Biochemist: Here are the two sequences. The target is hemerythrin from Cyanophyceae, a member of an oxygen-binding, iron-containing protein family, and the stretch used may be one domain of it.
Target: MATWNESLKIGVPLIDVQHQQLFDQMDLLVDSIRNKKDFKQIKNILHFLKMYVANHFGYEEQCMHLYKCPMAGQNQLAHLYFNKRLTEIEVLVDSAQSLDHVADKVSQELIHWFVNHVRGIDSNLGPCAQPTG
The binder is a nanobody of 117 residues.
Starting binder: QVQLQESGGGLVQPGGSLRLSCAASGSISSIDVTGWYRQAPGKQRELVAAILDEWLKLYADSVKGRFTISRDNAKNTVYLQMNSLKPEDTAVYYCTAQNFLYNEQYWGQGTQVTVSS

Modelled complex:
Amino acid sequence: MATWNESLKIGVPLIDVQHQQLFDQMDLLVDSIRNKKDFKQIKNILHFLKMYVANHFGYEEQCMHLYKCPMAGQNQLAHLYFNKRLTEIEVLVDSAQSLDHVADKVSQELIHWFVNHVRGIDSNLGPCAQPTG
Amino acid sequence: QVQLQESGGGLVQPGGSLRLSCAASGSISSIDVTGWYRQAPGKQRELVAAILDEWLKLYADSVKGRFTISRDNAKNTVYLQMNSLKPEDTAVYYCTAQNFLYNEQYWGQGTQVTVSS
Repeated sequence: MATWNESLKIGVPLIDVQHQQLFDQMDLLVDSIRNKKDFKQIKNILHFLKMYVANHFGYEEQCMHLYKCPMAGQNQLAHLYFNKRLTEIEVLVDSAQSLDHVADKVSQELIHWFVNHVRGIDSNLGPCAQPTG
Repeated sequence: QVQLQESGGGLVQPGGSLRLSCAASGSISSIDVTGWYRQAPGKQRELVAAILDEWLKLYADSVKGRFTISRDNAKNTVYLQMNSLKPEDTAVYYCTAQNFLYNEQYWGQGTQVTVSS
């Protein structure tokens, strides 16, 4: 099941590519857990996701800081929340004897949340990042 | 739902200190983050400080080193200790609480902080 679709585009080509990659990796994580892939494969997906998220959030936050976007503080706070949830998922994967419930946590707490974040906050990035003086 | 009650505002001289409190009640079990925004006359509302847990706090650059956010879980209360206050800190301070999973945000009524001679 693919979470990414054209309605999630915000009109900033680099960011749209990064968002699509993030959704694809989260979908891969859910599918890998539900298909009972070995823990090494699942941990590798999580590691990539953590690195990619850190780079993507860093880029967005830097842009919002440089252009003094009114949403910058709220965006940074939302990113801290997401990183906290991602770390909690990682701990569950590292410590669990069974991953039966973890796929639902990823779907609810990461994927669904990130759809709403893109639509509600990231959609303001284009207008804010334009030169205004 | 969730009710937030701010207290501790007032008039203070430059260099002085105030401690704001935000007591939460109601359906608080799902709150992920509690924090403070402020709005000065004619300006946009801005994030001042927020706390997700003991290890995850966020401060605006303008208040780092002067303000400290903390939480008392037994009292469901968040505090903002404001030291070395400046006239530019004058604003209405709003407590806020958020549930990020369900995209719910709650606001207090605000408490006035005035830093003036």
Which part of the target does it face?

Structural biologist: A helical surface. In the starting model, the binder's Phe100, in CDR3, packs against the target's Leu77, Ala78, Tyr81 and Trp113. Leu58, in CDR2, covers the target's Gln76, Leu77 and Leu80, while Asp53, also in CDR2, forms a salt bridge with the target's Lys84. So the site is a greasy patch with a positive charge at its edge. Binder residues are numbered sequentially along the chain, not by an antibody scheme. Structures and effects alike come from a prediction model's view of the interface, and no experiment has confirmed them.

Biochemist: Is binding to the target worse or better with p.Asp32Leu and p.Leu56Gly together?

Structural biologist: Much worse, by prediction. In the working design, Asp32 in CDR1 packs on the target's Tyr81, and Leu56 in CDR2 packs on the target's Lys84. The model finds no reliable placement for the variant, so its new contacts can't be read. Glycine has no side chain to replace leucine's contact, which may contribute, but the pair can't be separated. The working design stays as it is.

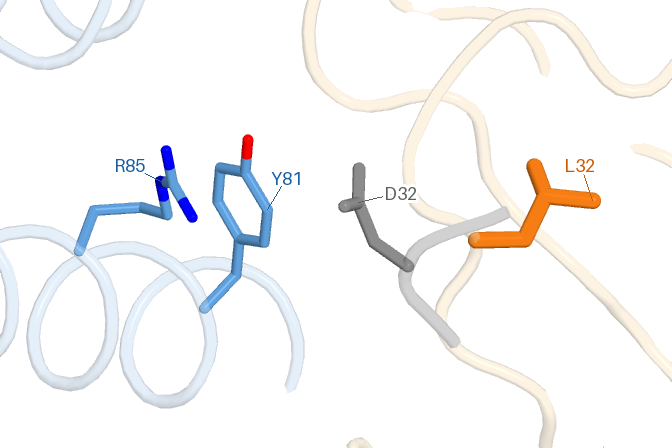
Binder mutation p.Asp32Leu near the target's Tyr81 and Arg85, with the old side chain in gray, the new one in orange and the target's residues in blue. In every panel, a dashed line is a polar contact in that particular model; some don't hold up in repeat predictions, and the text doesn't count them.

Biochemist: I would appreciate it if you could let me know whether the p.Val33Ala substitution tends to improve or spoil binding to the target.

Structural biologist: It is predicted to improve it. Val33, in CDR1, packs on the target's Leu77; Ala33 only grazes that residue, and Leu58 loses its contact with the target's Leu80. The contacts therefore don't explain the gain. Perhaps the smaller side chain relieves crowding. p.Val33Ala is carried forward into the working design.

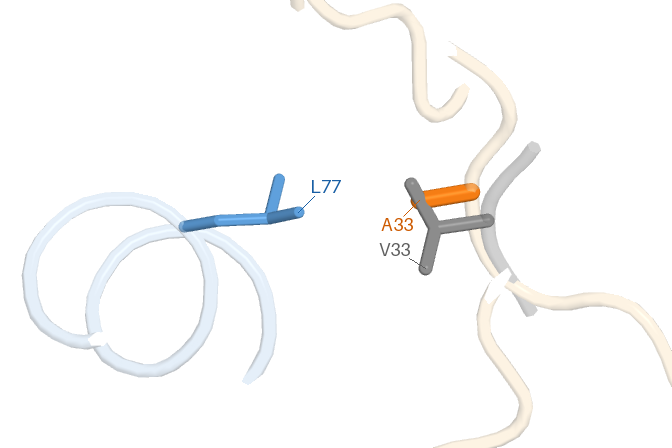
Binder mutation p.Val33Ala beside the target's Leu77.

Biochemist: I wonder if you could help me understand the effect of p.Phe100Pro on how well the binder recognises the target.

Structural biologist: Recognition is predicted to suffer badly. Phe100, in CDR3, lies against the target's Leu77, Ala78 and Tyr81. With proline there, the model can't dock the binder with any confidence. Proline is smaller and stiffens the backbone, so the loop may no longer present itself properly. The mutation is dropped.

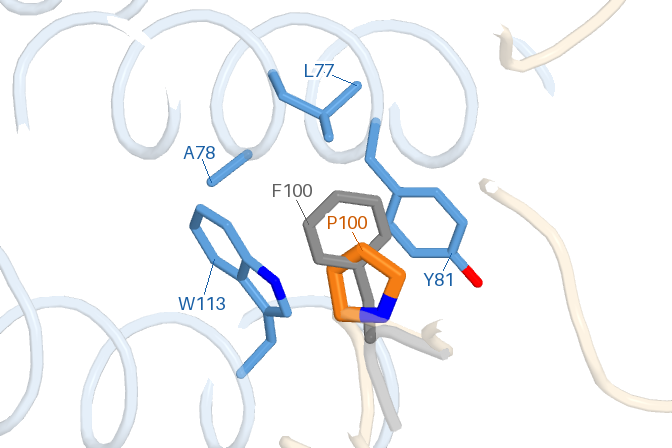
Binder mutation p.Phe100Pro, with the target's Leu77, Ala78, Tyr81 and Trp113.

Biochemist: How's binding affected by p.Ala50Gln plus p.Leu58Trp?

Structural biologist: Negatively, and strongly so, in the prediction. Both positions are in CDR2: Ala50 packs on the target's Leu77, and Leu58 on the target's Gln76 and Leu77. No trustworthy pose emerges for the variant. Both new side chains are bulkier, so crowding against the helix is a plausible cause, though either mutation could be responsible. Ala50 and Leu58 are kept.

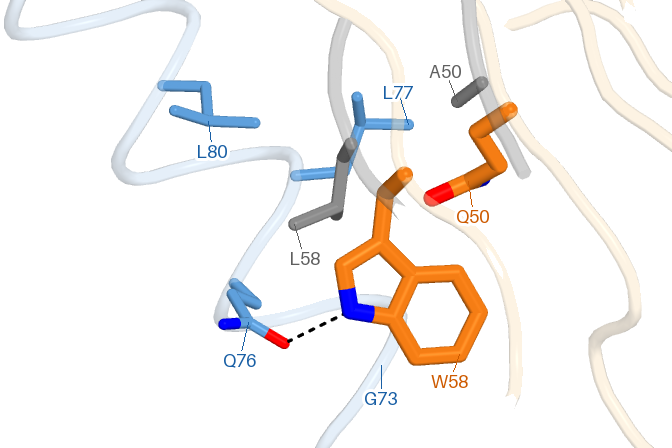
Binder mutations p.Ala50Gln and p.Leu58Trp near the target's Gly73, Gln76, Leu77 and Leu80.

Biochemist: In terms of binding, is the variant with p.Leu52Ile and p.Phe100Val an improvement or a regression over the working design?

Structural biologist: A large regression, by prediction. Leu52, in CDR2, packs on the target's Leu77, Leu80 and Tyr81, and Phe100 shares Leu77 and Tyr81 while also reaching Ala78. The variant's placement is too uncertain to interpret. Both replacements stay hydrophobic, so lost greasiness alone is an unlikely reason; altered shape may matter more. The test doesn't say which mutation hurts, and neither is retained.

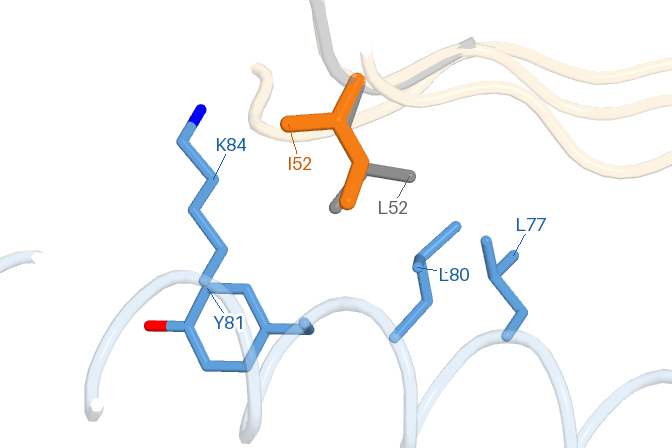
Binder mutation p.Leu52Ile, laid onto the earlier design's pose, with the target's Leu77, Leu80, Tyr81 and Lys84.

Biochemist: For my report I need a short answer, if you would be so kind: what is the expected effect of p.Lys57Trp on binding?

Structural biologist: Expected to have essentially no effect. Lys57, in CDR2, makes only marginal contact with the target's Leu80, and so does Trp57. Even a large aromatic side chain finds little to hold here, which probably explains the flat result. Lys57 remains in the working design.

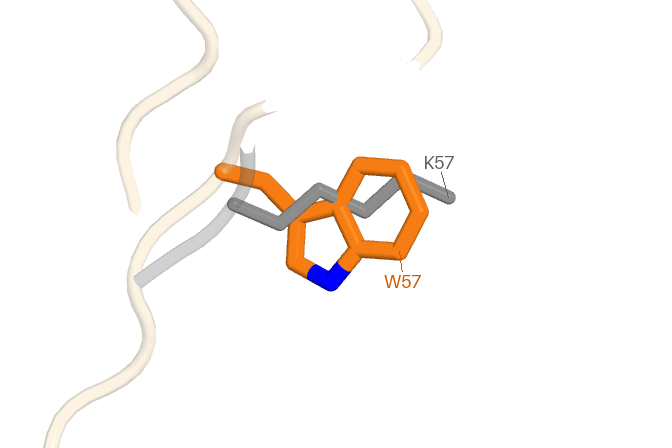
Binder mutation p.Lys57Trp, with no target residue close enough to be drawn.

Biochemist: Is binding to the target worse or better with p.Asp32Pro and p.Leu52Val?

Structural biologist: Far worse, according to the model. Asp32 rests on the target's Tyr81, and Leu52 covers the target's Leu77, Leu80 and Tyr81. Once both are changed, the predicted complex is no longer well defined. Valine is shorter than leucine and proline is rigid, so either could be at fault. The working design is unchanged.

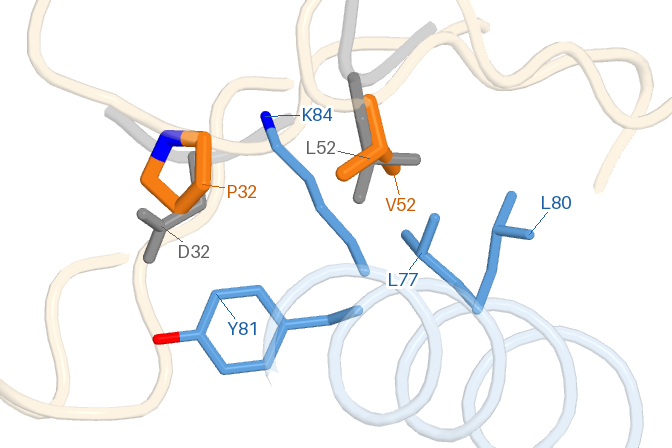
Binder mutations p.Asp32Pro and p.Leu52Val, laid onto the earlier design's pose, with the target's Leu77, Leu80, Tyr81 and Lys84.

Biochemist: I would appreciate it if you could let me know whether combining p.Asp32Leu with p.Asp53Glu tends to improve or spoil binding to the target.

Structural biologist: It is predicted to spoil it, by a wide margin. Asp32 packs on the target's Tyr81, while Asp53 pairs with the target's Lys84. The model doesn't commit to a position for this variant. Glutamate keeps the negative charge but is longer, and leucine gives up the polarity at 32; the pair leaves their shares unresolved. Both aspartates stay.

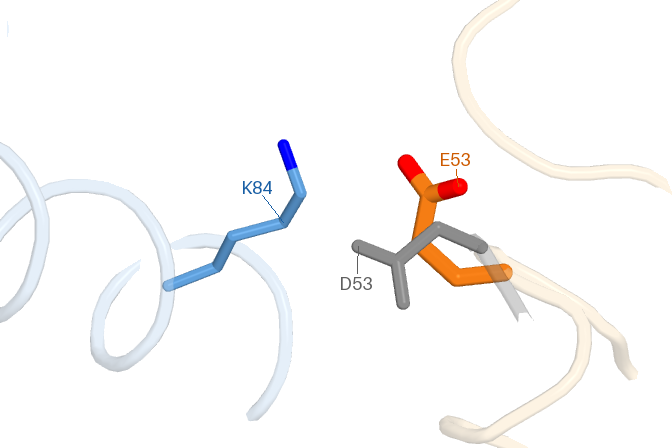
Binder mutation p.Asp53Glu near the target's Lys84.

Biochemist: I wonder if you could help me understand the effect of p.Asp32Arg on how well the binder recognises the target.

Structural biologist: Recognition is predicted to suffer severely, and here a single mutation is responsible. Asp32 packs on the target's Tyr81; with Arg32, confidence in the docked arrangement is gone. Arginine is much larger and reverses the charge, and either change may be poorly tolerated. Asp32 is kept.

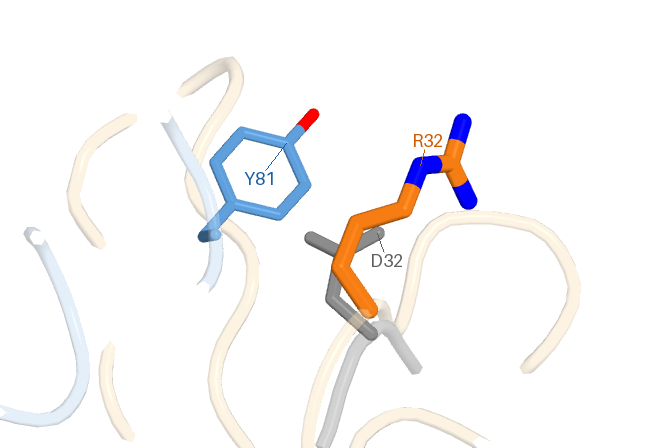
Binder mutation p.Asp32Arg near the target's Tyr81.

Biochemist: How's binding affected by p.Leu52Met?

Structural biologist: Negatively, in the prediction, though without the collapse seen in some other variants. Met52 keeps leucine's contacts with the target's Leu77, Leu80 and Tyr81, and Leu58 even gains one with Leu80. The contact list thus doesn't account for the loss. Methionine is more flexible, and holding it in place may cost something. Leu52 stays.

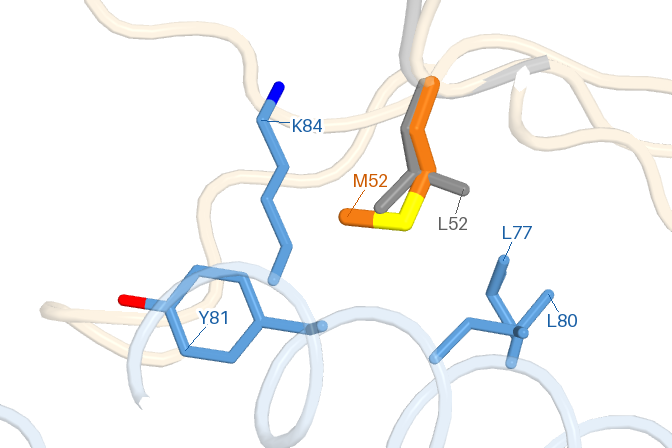
Binder mutation p.Leu52Met, with the target's Leu77, Leu80, Tyr81 and Lys84.

Biochemist: In terms of binding, is the variant with p.Ala33Trp and p.Leu52Met an improvement or a regression over the working design?

Structural biologist: A regression, and a large one, by prediction. Ala33 grazes the target's Leu77, and Leu52 packs on the target's Leu77, Leu80 and Tyr81. No dependable pose is returned for the pair. Since p.Leu52Met alone gives a milder predicted loss, the tryptophan probably adds to the damage, perhaps through its bulk. Ala33 and Leu52 are retained.

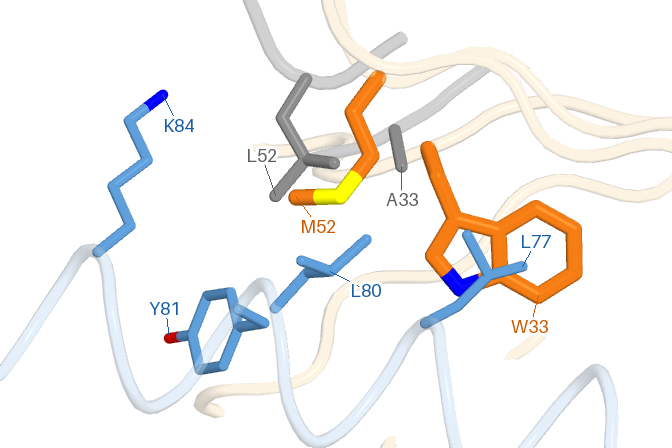
Binder mutations p.Ala33Trp and p.Leu52Met, with the target's Leu77, Leu80, Tyr81 and Lys84.

Biochemist: For my report I need a short answer, if you would be so kind: what is the expected effect of p.Asp32Ile on binding?

Structural biologist: Expected to diminish binding. Ile32 still packs on the target's Tyr81, as Asp32 does, so losing that contact isn't the reason. What changes is polarity: a charged side chain gives way to a greasy one, which may suit this spot less well. The working design keeps Asp32.

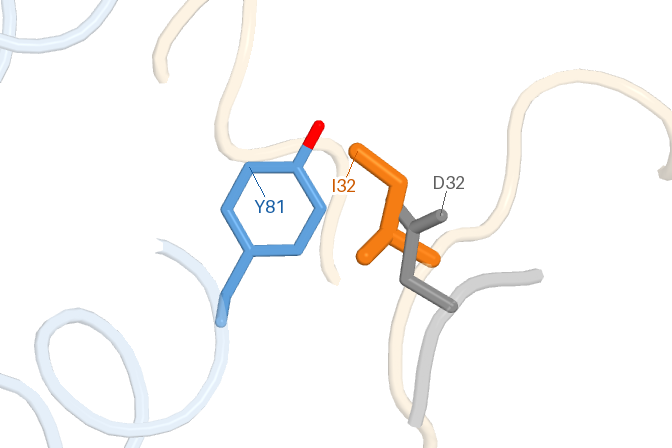
Binder mutation p.Asp32Ile near the target's Tyr81.

Biochemist: Is binding to the target worse or better with p.Asp32Asn?

Structural biologist: Neither; it is predicted to be about unchanged. Asn32 maintains the packing on the target's Tyr81. Asparagine is close to aspartate in size and still polar, but uncharged, so the negative charge itself appears dispensable. With no clear gain, the mutation isn't carried forward.

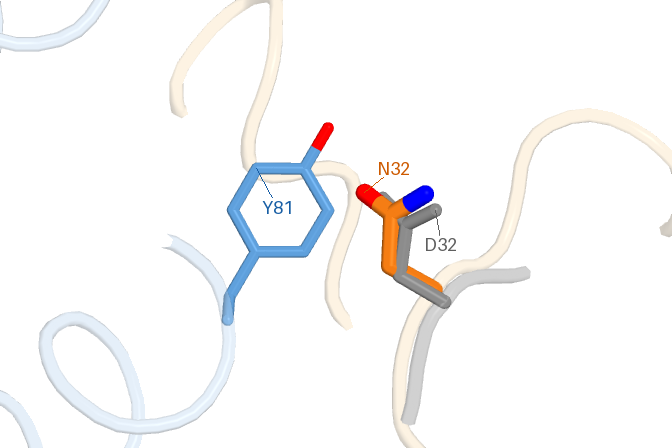
Binder mutation p.Asp32Asn near the target's Tyr81.

Biochemist: I would appreciate it if you could let me know whether p.Phe100Leu with p.Tyr102Glu tends to improve or spoil binding to the target.

Structural biologist: The pair is predicted to improve it greatly. Leu100 gives up Phe100's contact with the target's Ala78 but keeps Leu77 and Tyr81, and its backbone hydrogen-bonds to the target's Trp113. Tyr102, also in CDR3, has no lasting target contact, whereas Glu102 hydrogen-bonds to the target's His112. Nearby, Leu101 now packs on His112, and Gln98 hydrogen-bonds to the target's Gln74. A polar partner for His112 plausibly helps, but the credit can't be divided. Both mutations enter the working design.

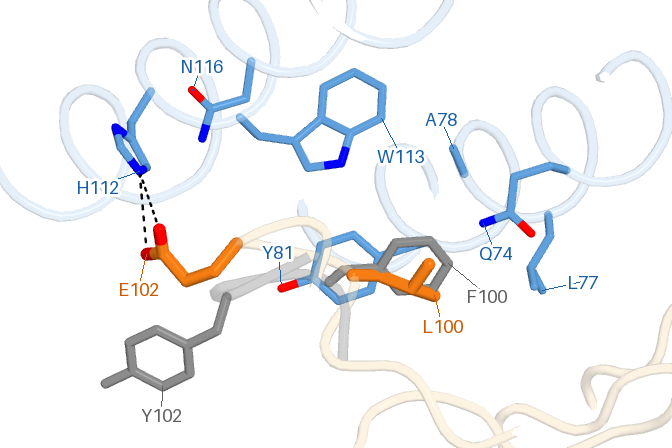
Binder mutations p.Phe100Leu and p.Tyr102Glu among the target's Gln74, Leu77, Ala78, Tyr81, His112, Trp113 and Asn116.

Biochemist: I wonder if you could help me understand the effect of p.Leu56Phe and p.Leu101Arg on how well the binder recognises the target.

Structural biologist: Recognition is predicted to suffer. Phe56 reaches more of the target than Leu56 does, touching Leu80, Asn83, Lys84 and Thr87 rather than Lys84 alone. Leu101, in CDR3, packs on the target's Tyr81, Glu109, His112 and Trp113, with a backbone hydrogen bond to Asn116; Arg101 keeps only Tyr81. The hydrogen bonds from Tyr37 and Gln98 to the target's Gln74 go too. A charged side chain may suit this largely aromatic and greasy pocket poorly, though the two mutations weren't separated. Both leucines stay.

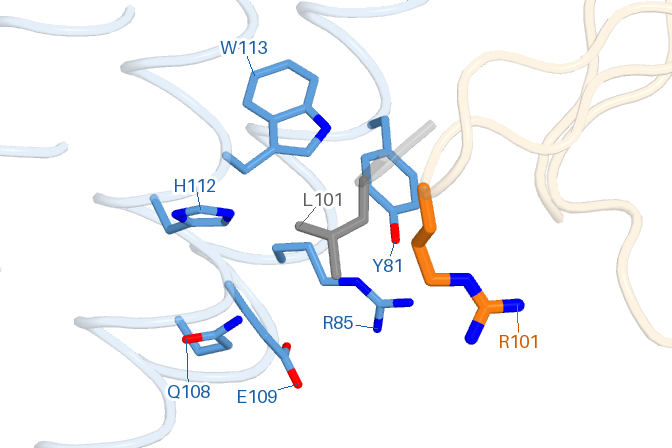
Binder mutation p.Leu101Arg near the target's Tyr81, Arg85, Gln108, Glu109, His112 and Trp113.

Biochemist: How's binding affected by p.Trp55Ser together with p.Gln98Asn?

Structural biologist: Positively, by prediction. Position 55, in CDR2, has no steady target contact with either residue. At position 98, in CDR3, asparagine preserves glutamine's hydrogen bond to the target's Gln74. Elsewhere, Asn103 begins to pack on the target's Ile121, while Leu58 loses Leu80. These modest shifts don't clearly explain the gain or assign it to one mutation. Both are carried forward.

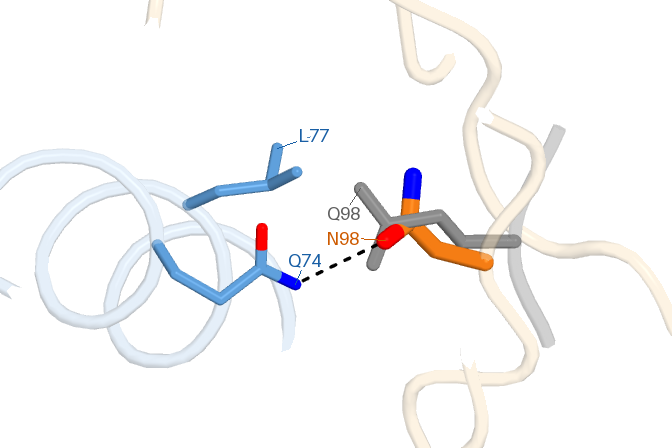
Binder mutation p.Gln98Asn near the target's Gln74 and Leu77.

Biochemist: In terms of binding, is the p.Leu100Phe variant an improvement or a regression over the working design?

Structural biologist: A regression, by prediction. Phe100 regains the target's Ala78 and still packs on Leu77 and Tyr81, but the backbone hydrogen bond to Trp113 disappears. Next to it, Leu101 loses its packing on the target's His112 and Trp113 and its backbone hydrogen bond to Asn116. The larger aromatic ring may push the loop out of its preferred position. Leu100 is kept.

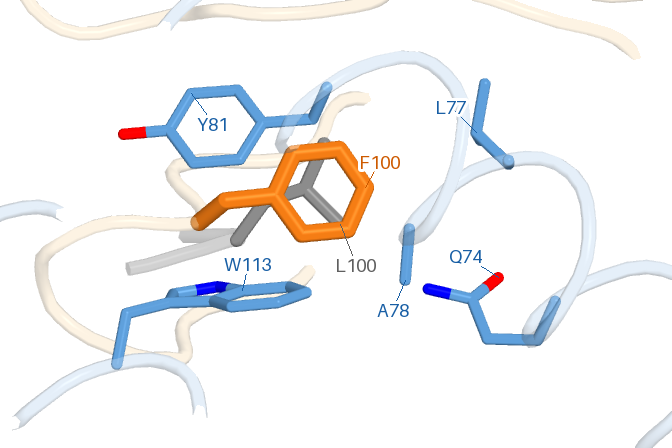
Binder mutation p.Leu100Phe, with the target's Gln74, Leu77, Ala78, Tyr81 and Trp113.

Biochemist: For my report I need a short answer, if you would be so kind: what is the expected effect of p.Leu101His on binding?

Structural biologist: Expected to diminish binding greatly. Leu101 packs on the target's Tyr81, Glu109, His112 and Trp113, and its backbone hydrogen-bonds to Asn116. His101 only skims Tyr81 and Trp113, and that hydrogen bond is lost. Hydrogen bonds from Tyr37 and Asn98 to the target's Gln74 vanish as well. Histidine is more polar than leucine, which may explain its weaker hold on this pocket. Leu101 stays.

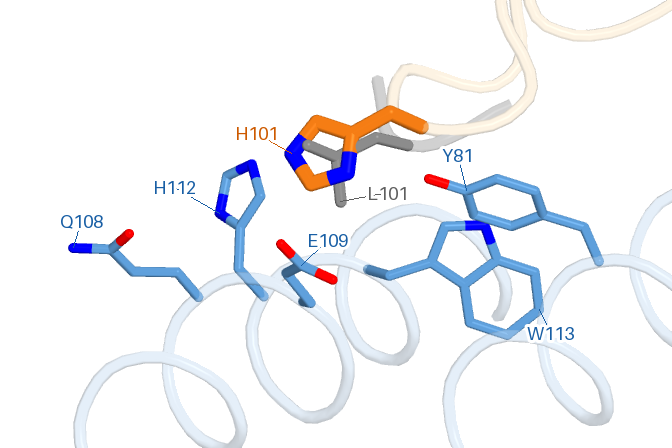
Binder mutation p.Leu101His near the target's Tyr81, Gln108, Glu109, His112 and Trp113.

Biochemist: Which design comes out best overall, then?

Structural biologist: The one carrying p.Val33Ala, p.Trp55Ser, p.Gln98Asn, p.Phe100Leu and p.Tyr102Glu. It is predicted to bind far better than the starting binder, with a confidently modelled interface.
Final binder: QVQLQESGGGLVQPGGSLRLSCAASGSISSIDATGWYRQAPGKQRELVAAILDESLKLYADSVKGRFTISRDNAKNTVYLQMNSLKPEDTAVYYCTANNLLENEQYWGQGTQVTVSS

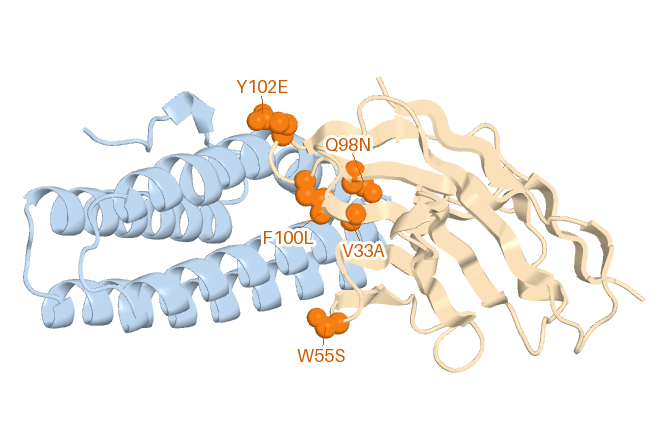
The whole final complex, with the target in pale blue, the binder in pale orange and the side chains that differ from the start as orange spheres.

Biochemist: What does this target want from a binder?

Structural biologist: The predictions favor a greasy core with polar contacts around it. In CDR3, leucine at 101 looks central: histidine is strongly disfavored, and arginine fares worse in a pair. Leucine at 100 is preferred to phenylalanine in the final context, and proline is strongly disfavored. Glu102 supplies hydrogen bonds to the target's His112 and Asn116, though its benefit was only seen alongside p.Phe100Leu. Asparagine or glutamine at 98 can hydrogen-bond to the target's Gln74.

In CDR2, leucine at 52 is the safest choice: methionine is predicted to be worse, while isoleucine and valine appear only in failing pairs. Ala50, Leu56 and Leu58 also line the interface, but their replacements were only tested in pairs, so avoiding bulk at 50 and 58 is a cautious suggestion. An acidic residue at 53 suits the target's Lys84; whether glutamate can replace aspartate there remains open.

In CDR1, a small side chain at 33 is favored, with alanine ahead of valine. Position 32 accepts aspartate or asparagine, but isoleucine is disfavored and arginine strongly so. Position 57 has little influence, so effort is better spent on the core.